Side chains at the interface between a minibinder and a CPCC domain protein

Target, a cysteine-rich CPCC domain-containing protein from Bacillota: MKRIKCPCCGYYTIESEDEVIADICGVCFWQYDWIAQKYPDKIIGPNKISLNEATKNYKQHNISDLRFKNEKYTRNPLPEELPQNNE

Starting minibinder, 89 residues: SKLLKKLREEKIIEYHEIASEAMQLMRELLMKPKAKLPKVKRKIRKIVRKIQKLMKKILNEPFEINEEEFEEEVEEIMEEARKLIEEIN

Predicted complex (target, then binder):
């Protein structure tokens, strides 16, 4: 099983057996998107916020998109998702 | 050239916005509890592969895309996703 780093929160939360690009990070709720991640300062893609803004939101509020702050869409990272266990 | 890079970027963003409708619908599908069932995961994987193909076309050949054909393909993907959402609702 391969763990892929979420570009918003930095944890290895994306578990994929193939080239899946729509996975949702369980820690921060960012939806993986090759193009939005290529242009991190632009407000584009299904997340409707830029990656840079999503990263700022995560650091300040523990979620990529403040529209969902009152939902139960996030969790703390698991030990196996930590960078030191995947790098 | 700086101008060509900007034109390429603008085209990539344009088609990405169209394809984003399908990605956003996939967000709803993936959040369904039944999305984890093996039979449903296989159907989701087929839809995701179609989206991956679109995203590769956008990144690699943005000037070669026919807008009308691209929009039709996105709509077909969205209809496939809607049917699956209804099936597992």
């Amino acid at each position: 099983m391969k763990r892929i780093k979420c570009p918003c929160c930095g944890y290895y939360t994306i578990e994929s057996e193939d080239e899946v690009i729509a996975d949702i990070c369980g820690v921060c709720f960012w939806q993986y998107d090759w193009i939005a991640q290529k242009y991190p300062d632009k407000i584009i893609g299904p997340n409707k916020i830029s990656l840079n803004e999503a990263t700022k939101n995560y650091k300040q509020h523990n979620i990529s998109d403040l529209r969902f702050k009152n939902e139960k869409y996030t969790r703390n990272p698991l030990p196996e998702e930590l960078p030191q266990n995947n790098e | 050239s700086k101008l060509l890079k900007k034109l390429r970027e603008e085209k990539i963003i344009e088609y990405h916005e169209i394809a984003s409708e399908a990605m956003q619908l996939m967000r709803e599908l993936l959040m369904k509890p039944k999305a984890k069932l093996p039979k449903v995961k296989r159907k989701i994987r087929k839809i995701v592969r179609k989206i991956q193909k679109l995203m590769k076309k956008i990144l690699n050949e943005p000037f070669e895309i026919n807008e009308e054909e691209f929009e039709e393909e996105v709509e077909e993907i969205m209809e496939e996703a809607r049917k699956l959402i209804e099936e597992i609702n």

The site on the target combined a helical stretch around W34 and I35, strand residues including A22, I24, F29 and Q31, and loops bearing E19, I21, D33 and the segment from I44 to K48. The binder lay against it with its first two helices. All structures and binding outcomes described here came from computation, and none was measured. Each variant was compared with the reference, the best design up to that point, beginning with the starting sequence.

The mutation I12K replaced an isoleucine in binder helix 1 that rested against target I35. The predicted effect was negative. Lysine only grazed I35, and binder H16 lost contact with target A36 and I44, although binder E9 gained a salt bridge to target K38. A charged side chain was probably a poorer cover for the nonpolar I35.

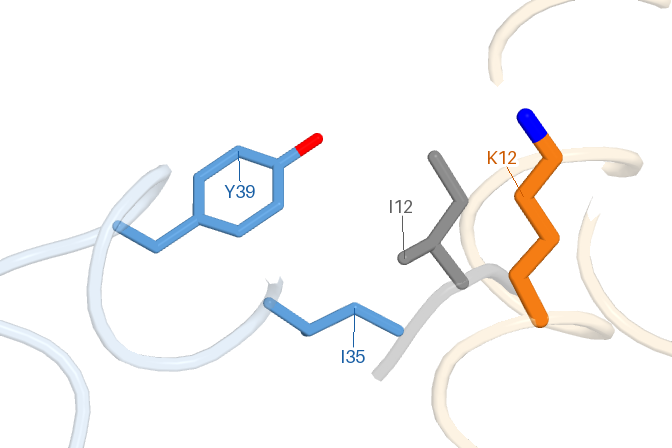
I12K near target I35 and Y39, with the old side chain in gray, the new one in orange and target residues in blue. Throughout, dashed lines are the polar contacts of just the one model drawn; the text goes by what most predictions agree on, which may be fewer bonds.

H16N/I58W changed a helix 1 histidine that hydrogen-bonded to target D33 and touched I35, A36 and I44, along with a helix 2 isoleucine that also met target I35. The pair was predicted to diminish binding greatly. Asparagine kept the D33 bond and the I35 contact but lost A36 and I44, while tryptophan found no steady partner. Thinner packing around the target helix may explain the loss, and either mutation could be responsible.

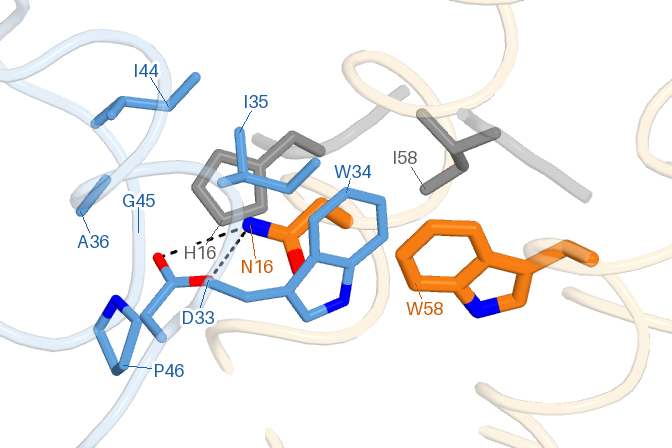
H16N/I58W with target D33, W34, I35, A36 and I44.

M23V shortened a helix 1 residue that lay against target D33 and P46 and made a backbone hydrogen bond with Q31. Predicted binding was essentially unchanged. Valine kept that bond and the P46 contact, and packed against target A22 and Q31 in place of D33. A smaller nonpolar residue apparently served as well.

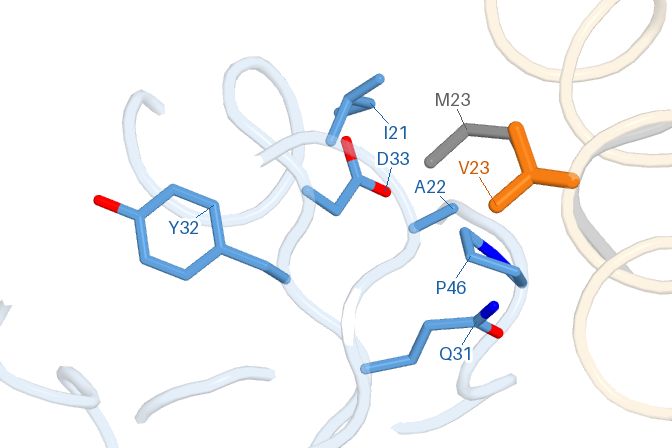
M23V among target A22, Q31, D33 and P46.

In R27Q/I51T, the helix 1 arginine had stretched across target I24, F29 and Q31 and bonded to the F29 backbone, close to the like charge of target R67. The helix 2 isoleucine had only brushed target I21. The result was a predicted loss. Glutamine retained just the I24 contact, and threonine remained marginal. The contacts point toward position 27, although the mutations were not separated.

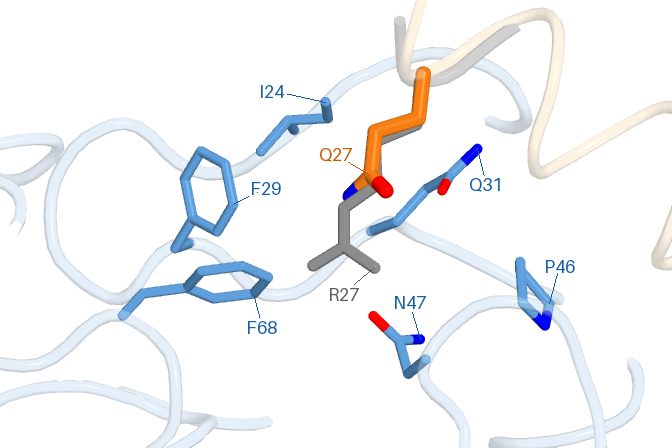
R27Q facing target I24, F29 and Q31.

S20N enlarged a helix 1 serine that sat against target G45 and P46. The predicted effect was neutral. Asparagine touched G45 alone, which suggests that contact with P46 from this position was dispensable.

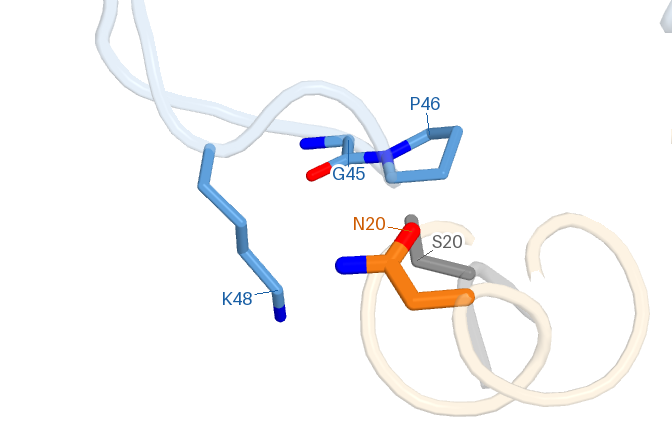
S20N beside target G45, P46 and K48.

E9K reversed the charge of a helix 1 residue that leaned on target Y39. This left predicted binding about where it had been. Lysine still reached Y39, now with the positive charge of target K42 nearby, so the sign of the charge seemed to matter little.

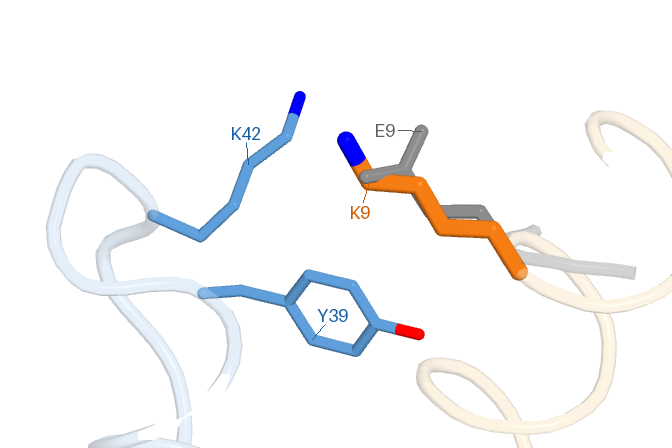
E9K with target Y39 and K42.

S20Y/M31F put aromatic rings at two helix 1 positions, where serine had met target G45 and P46 and methionine had met target I24, F29 and Y73. A large predicted loss followed. Tyrosine kept the serine's partners and added a hydrogen bond to target K48, but phenylalanine lost Y73, and binder H16 and R27 lost their packing against target A36 and F29, respectively. The added bulk may have disturbed the seating of the helix.

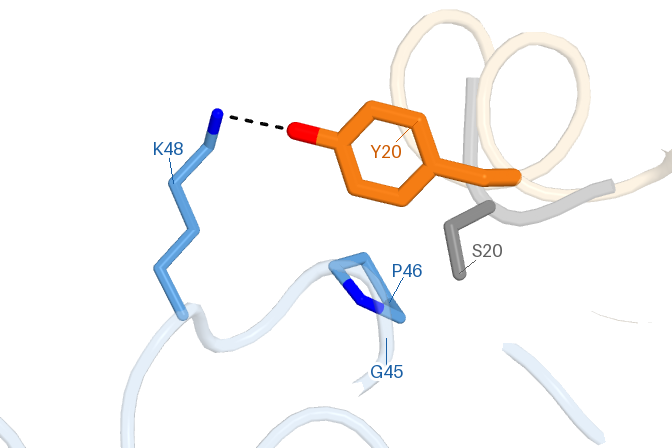
S20Y alongside target G45, P46 and K48.

R27V placed a short, branched residue where the binder's arginine had spanned target I24, F29 and Q31. It was predicted to diminish binding. Valine reached only I24 and made no bond to the F29 backbone. Either the lost contacts or the shape of valine, which is poorly suited to helices, could have contributed.

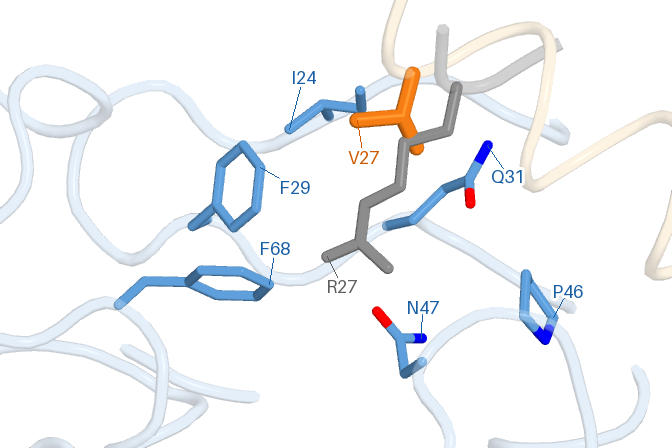
R27V near target I24, F29 and Q31.

R27A cut the same arginine, with its reach to target F29 and Q31, back to a methyl group. There was no appreciable predicted change. Alanine, like valine and glutamine, touched only target I24, so losing the arginine's contacts cannot by itself explain the earlier results. Alanine's strong preference for helices, with relief of repulsion from target R67, may have compensated.

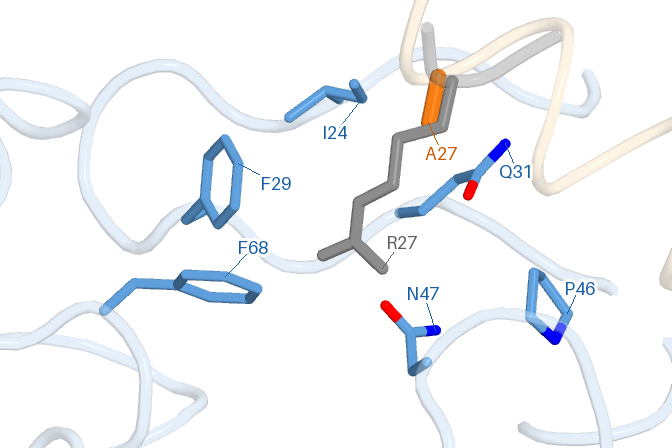
R27A opposite target I24, F29 and Q31.

E17L/S20Q altered neighbors on helix 1: a glutamate at the fringe of target G45 and K48, and the serine against target G45 and P46. Predicted binding held steady. Leucine made no lasting contact, while glutamine hydrogen-bonded to the G45 backbone and lost P46. Small gains and losses may have canceled.

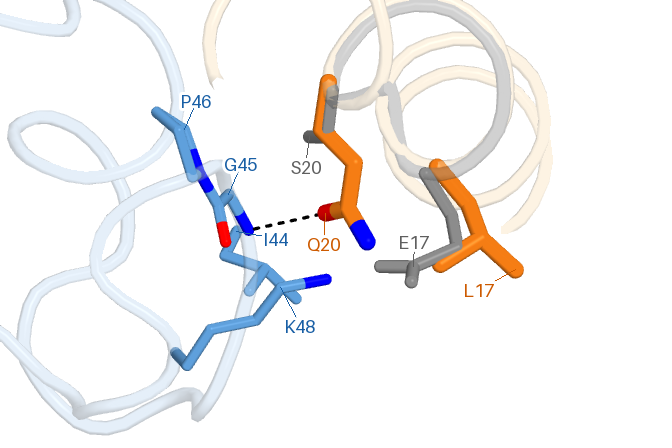
E17L/S20Q by target I44, G45, P46 and K48.

E9W/H16F replaced the binder glutamate on target Y39 and the histidine that bonded to target D33 amid I35, A36 and I44. The predicted effect was strongly negative. Tryptophan stayed on Y39, but phenylalanine kept only I35, and binder I12 and I13 lost target I35 and K42, respectively. Phenylalanine cannot supply the histidine's hydrogen bond, a plausible cost, though the tryptophan may also have hurt.

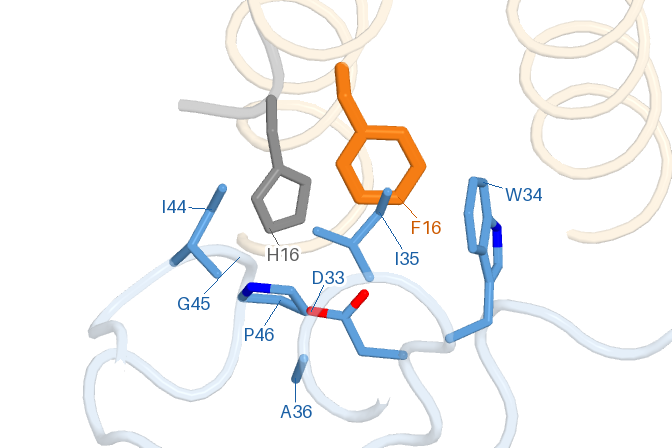
H16F with target D33, I35, A36 and I44.

R27L exchanged the binder arginine lying over target I24, F29 and Q31 for leucine. The predicted loss was large. Leucine touched target I24, F29 and F68 without the backbone bond, while binder I13 and M55 lost target K42 and I21, respectively. Accommodating a branched side chain may have shifted the binder, but the contacts do not fully explain why it fared so much worse than alanine.

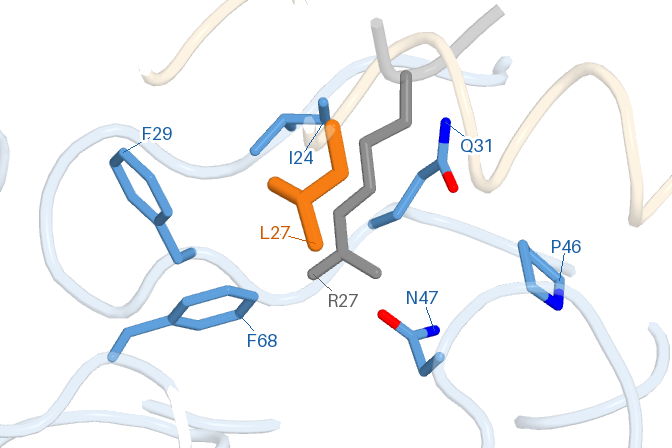
R27L among target I24, F29, Q31 and F68.

H16I/L30E removed the binder histidine bonded to target D33 and a helix 1 leucine that rested on target A22 and I24. Together they were predicted to diminish binding sharply. The binder could not be placed on the target with confidence, so there were no reliable new contacts from which to explain the result.

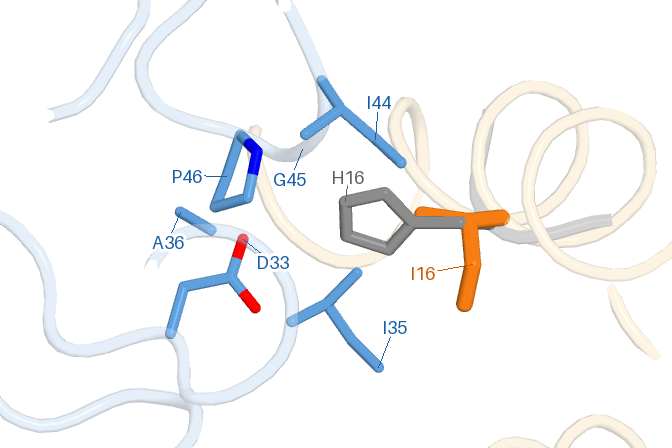
H16I and target D33, I35, A36 and I44.

L30Q substituted a neutral amide for that same leucine on target A22 and I24. The predicted effect was positive, and this variant became the reference. Glutamine preserved the I24 contact and hydrogen-bonded to the backbone of A22. It probably suited the strand because its methylene groups could still pack while its amide satisfied an exposed backbone group.

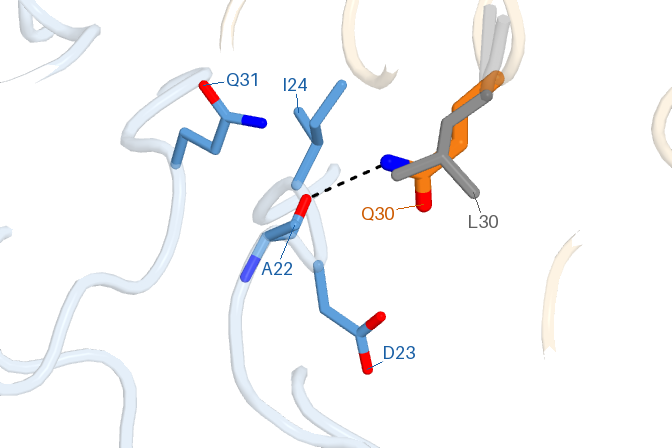
L30Q next to target A22, D23, I24 and Q31.

Q52F/M55D changed helix 2 with L30Q in place. In this reference, the glutamine bonded to the backbone of target D18 and V20 and touched E19, I21 and W34, while the methionine covered target I21, W34 and I35. The outcome was a predicted loss. Phenylalanine kept the packing without the bonds. Aspartate hydrogen-bonded to W34 but brought a negative charge onto a nonpolar patch near target D33, a likely penalty that was not tested alone.

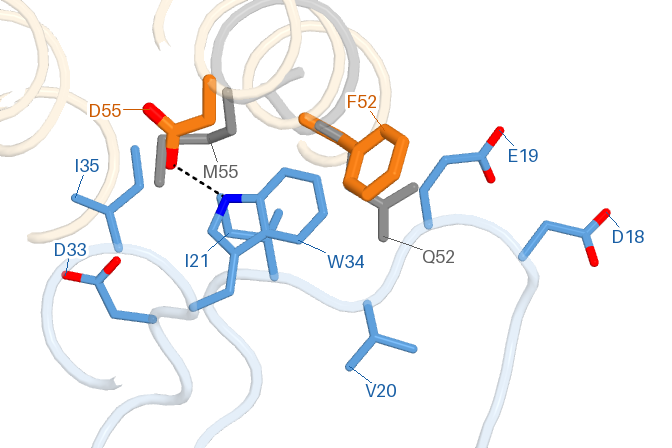
Q52F/M55D with target E19, I21, D33, W34 and I35.

S20D/Q30S replaced the binder serine against target G45 and P46 and the glutamine bonded to target A22. This combination was predicted to diminish binding substantially. Aspartate formed a salt bridge with target K48 but lost P46, and binder E17 lost a backbone bond to target G45. The new serine had no bond to A22 and scarcely reached target I24. The salt bridge apparently could not offset these losses.

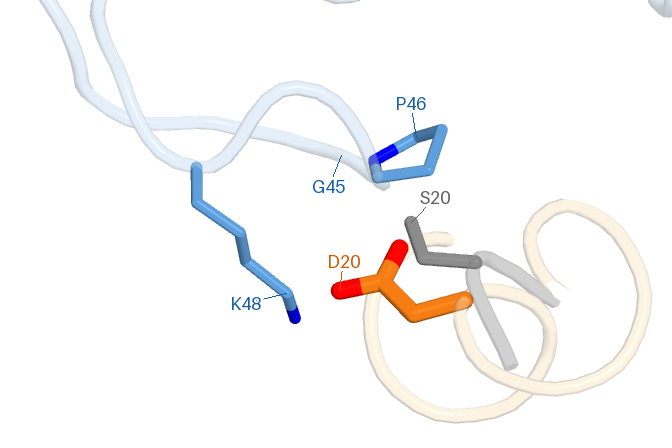
S20D near target G45, P46 and K48.

E9M made the binder residue on target Y39 nonpolar. Its predicted effect was strongly negative. Methionine still touched Y39, and binder I13 lost contact with target K42, too small a change to explain the result. Since lysine had been tolerated, the position may prefer a charged side chain of either sign.

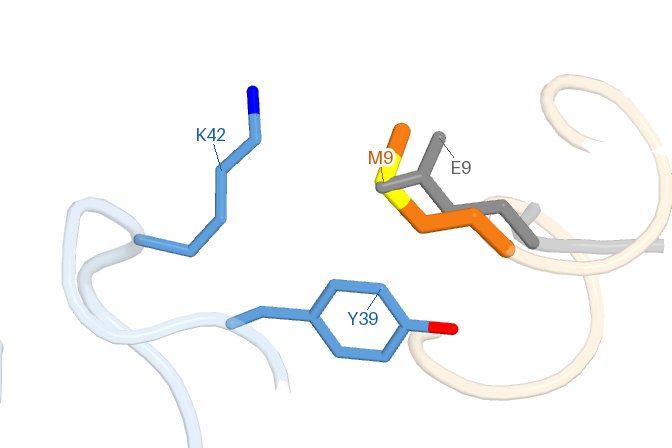
E9M beside target Y39 and K42.

Q24I/Q52Y replaced two binder glutamines, one in helix 1 against target P46 and one in helix 2 that bonded to the backbone of target D18 and V20 and touched E19, I21 and W34. The pair was predicted to boost binding and joined L30Q in the reference. Isoleucine kept P46, and tyrosine kept all the packing partners while giving up the backbone bonds. A better nonpolar match to P46, or a ring against I21 and W34, could account for the gain, but neither mutation was isolated.

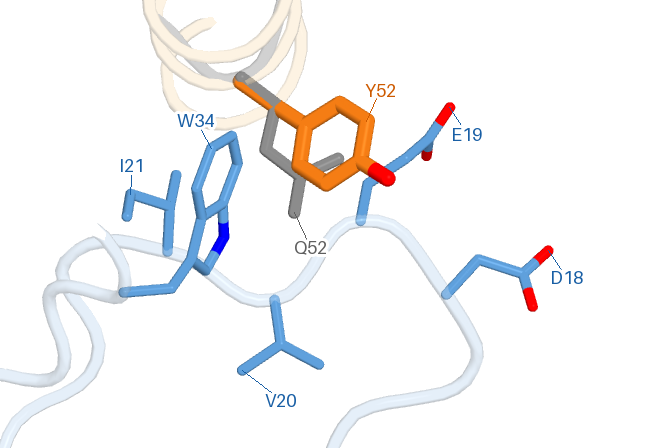
Q52Y among target D18, E19, V20, I21 and W34.

S20K/R27Q changed the binder serine on target G45 and P46 and the arginine, which in this reference lay on target I24 and F29 and bonded to the P46 backbone. The predicted effect was negative. Lysine touched only G45 and glutamine only target I24. Salt bridges from binder E17 to target K48 and from binder R45 to target E19 disappeared, although binder E9 gained one to target K42. R27Q had now appeared in two losing pairs, which implicates it without clearing the lysine.

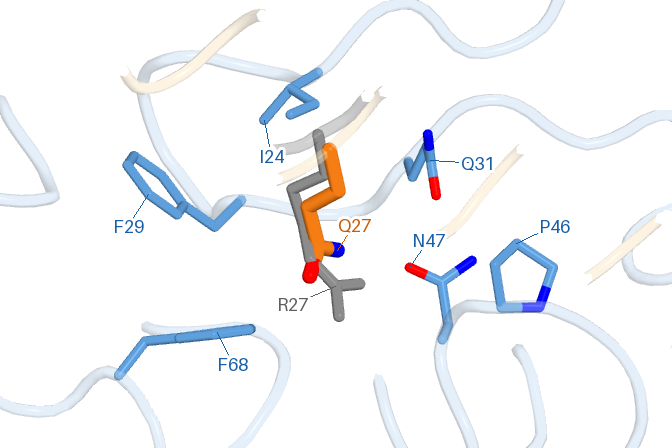
R27Q with target I24, F29 and P46.

The best design overall was Q24I/L30Q/Q52Y, with a large predicted gain over the start and a confidently modelled interface.

Its sequence: SKLLKKLREEKIIEYHEIASEAMILMRELQMKPKAKLPKVKRKIRKIVRKIYKLMKKILNEPFEINEEEFEEEVEEIMEEARKLIEEIN

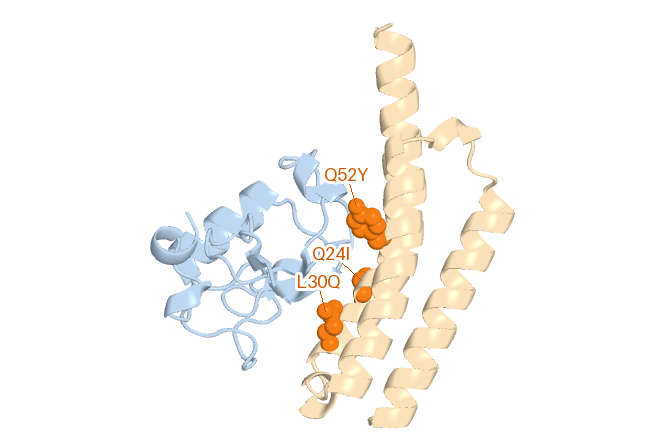
The whole final complex, with the target in pale blue, the binder in pale orange and the side chains of Q24I/L30Q/Q52Y as orange spheres.

The predictions favored a binder that covered target I21, W34 and I35 with nonpolar side chains, supplied here by I12, M55, I58 and L59. Beside these, they favored histidine at binder position 16, which both bonded to target D33 and packed against its neighbors. Every variant lacking it suffered a large predicted loss, although each carried a second mutation. Binder position 30 did best with glutamine, long enough to reach the backbone of target A22. Isoleucine at 24, on target P46, and tyrosine at 52, on target I21 and W34, were favored as a pair.

Elsewhere on the binder, position 23 accepted methionine or valine, position 20 serine or a neutral amide, position 9 glutamate or lysine, and position 27 arginine or alanine. The predictions argued against lysine at 12, methionine at 9, and valine or leucine at 27. Less directly, from paired mutations, they also disfavored aspartate at 55, glutamine at 27, serine or glutamate at 30, and aromatic or charged residues at 20. A new polar contact was favored where the surrounding packing survived, and several variants that gained one while losing packing were predicted to bind less well.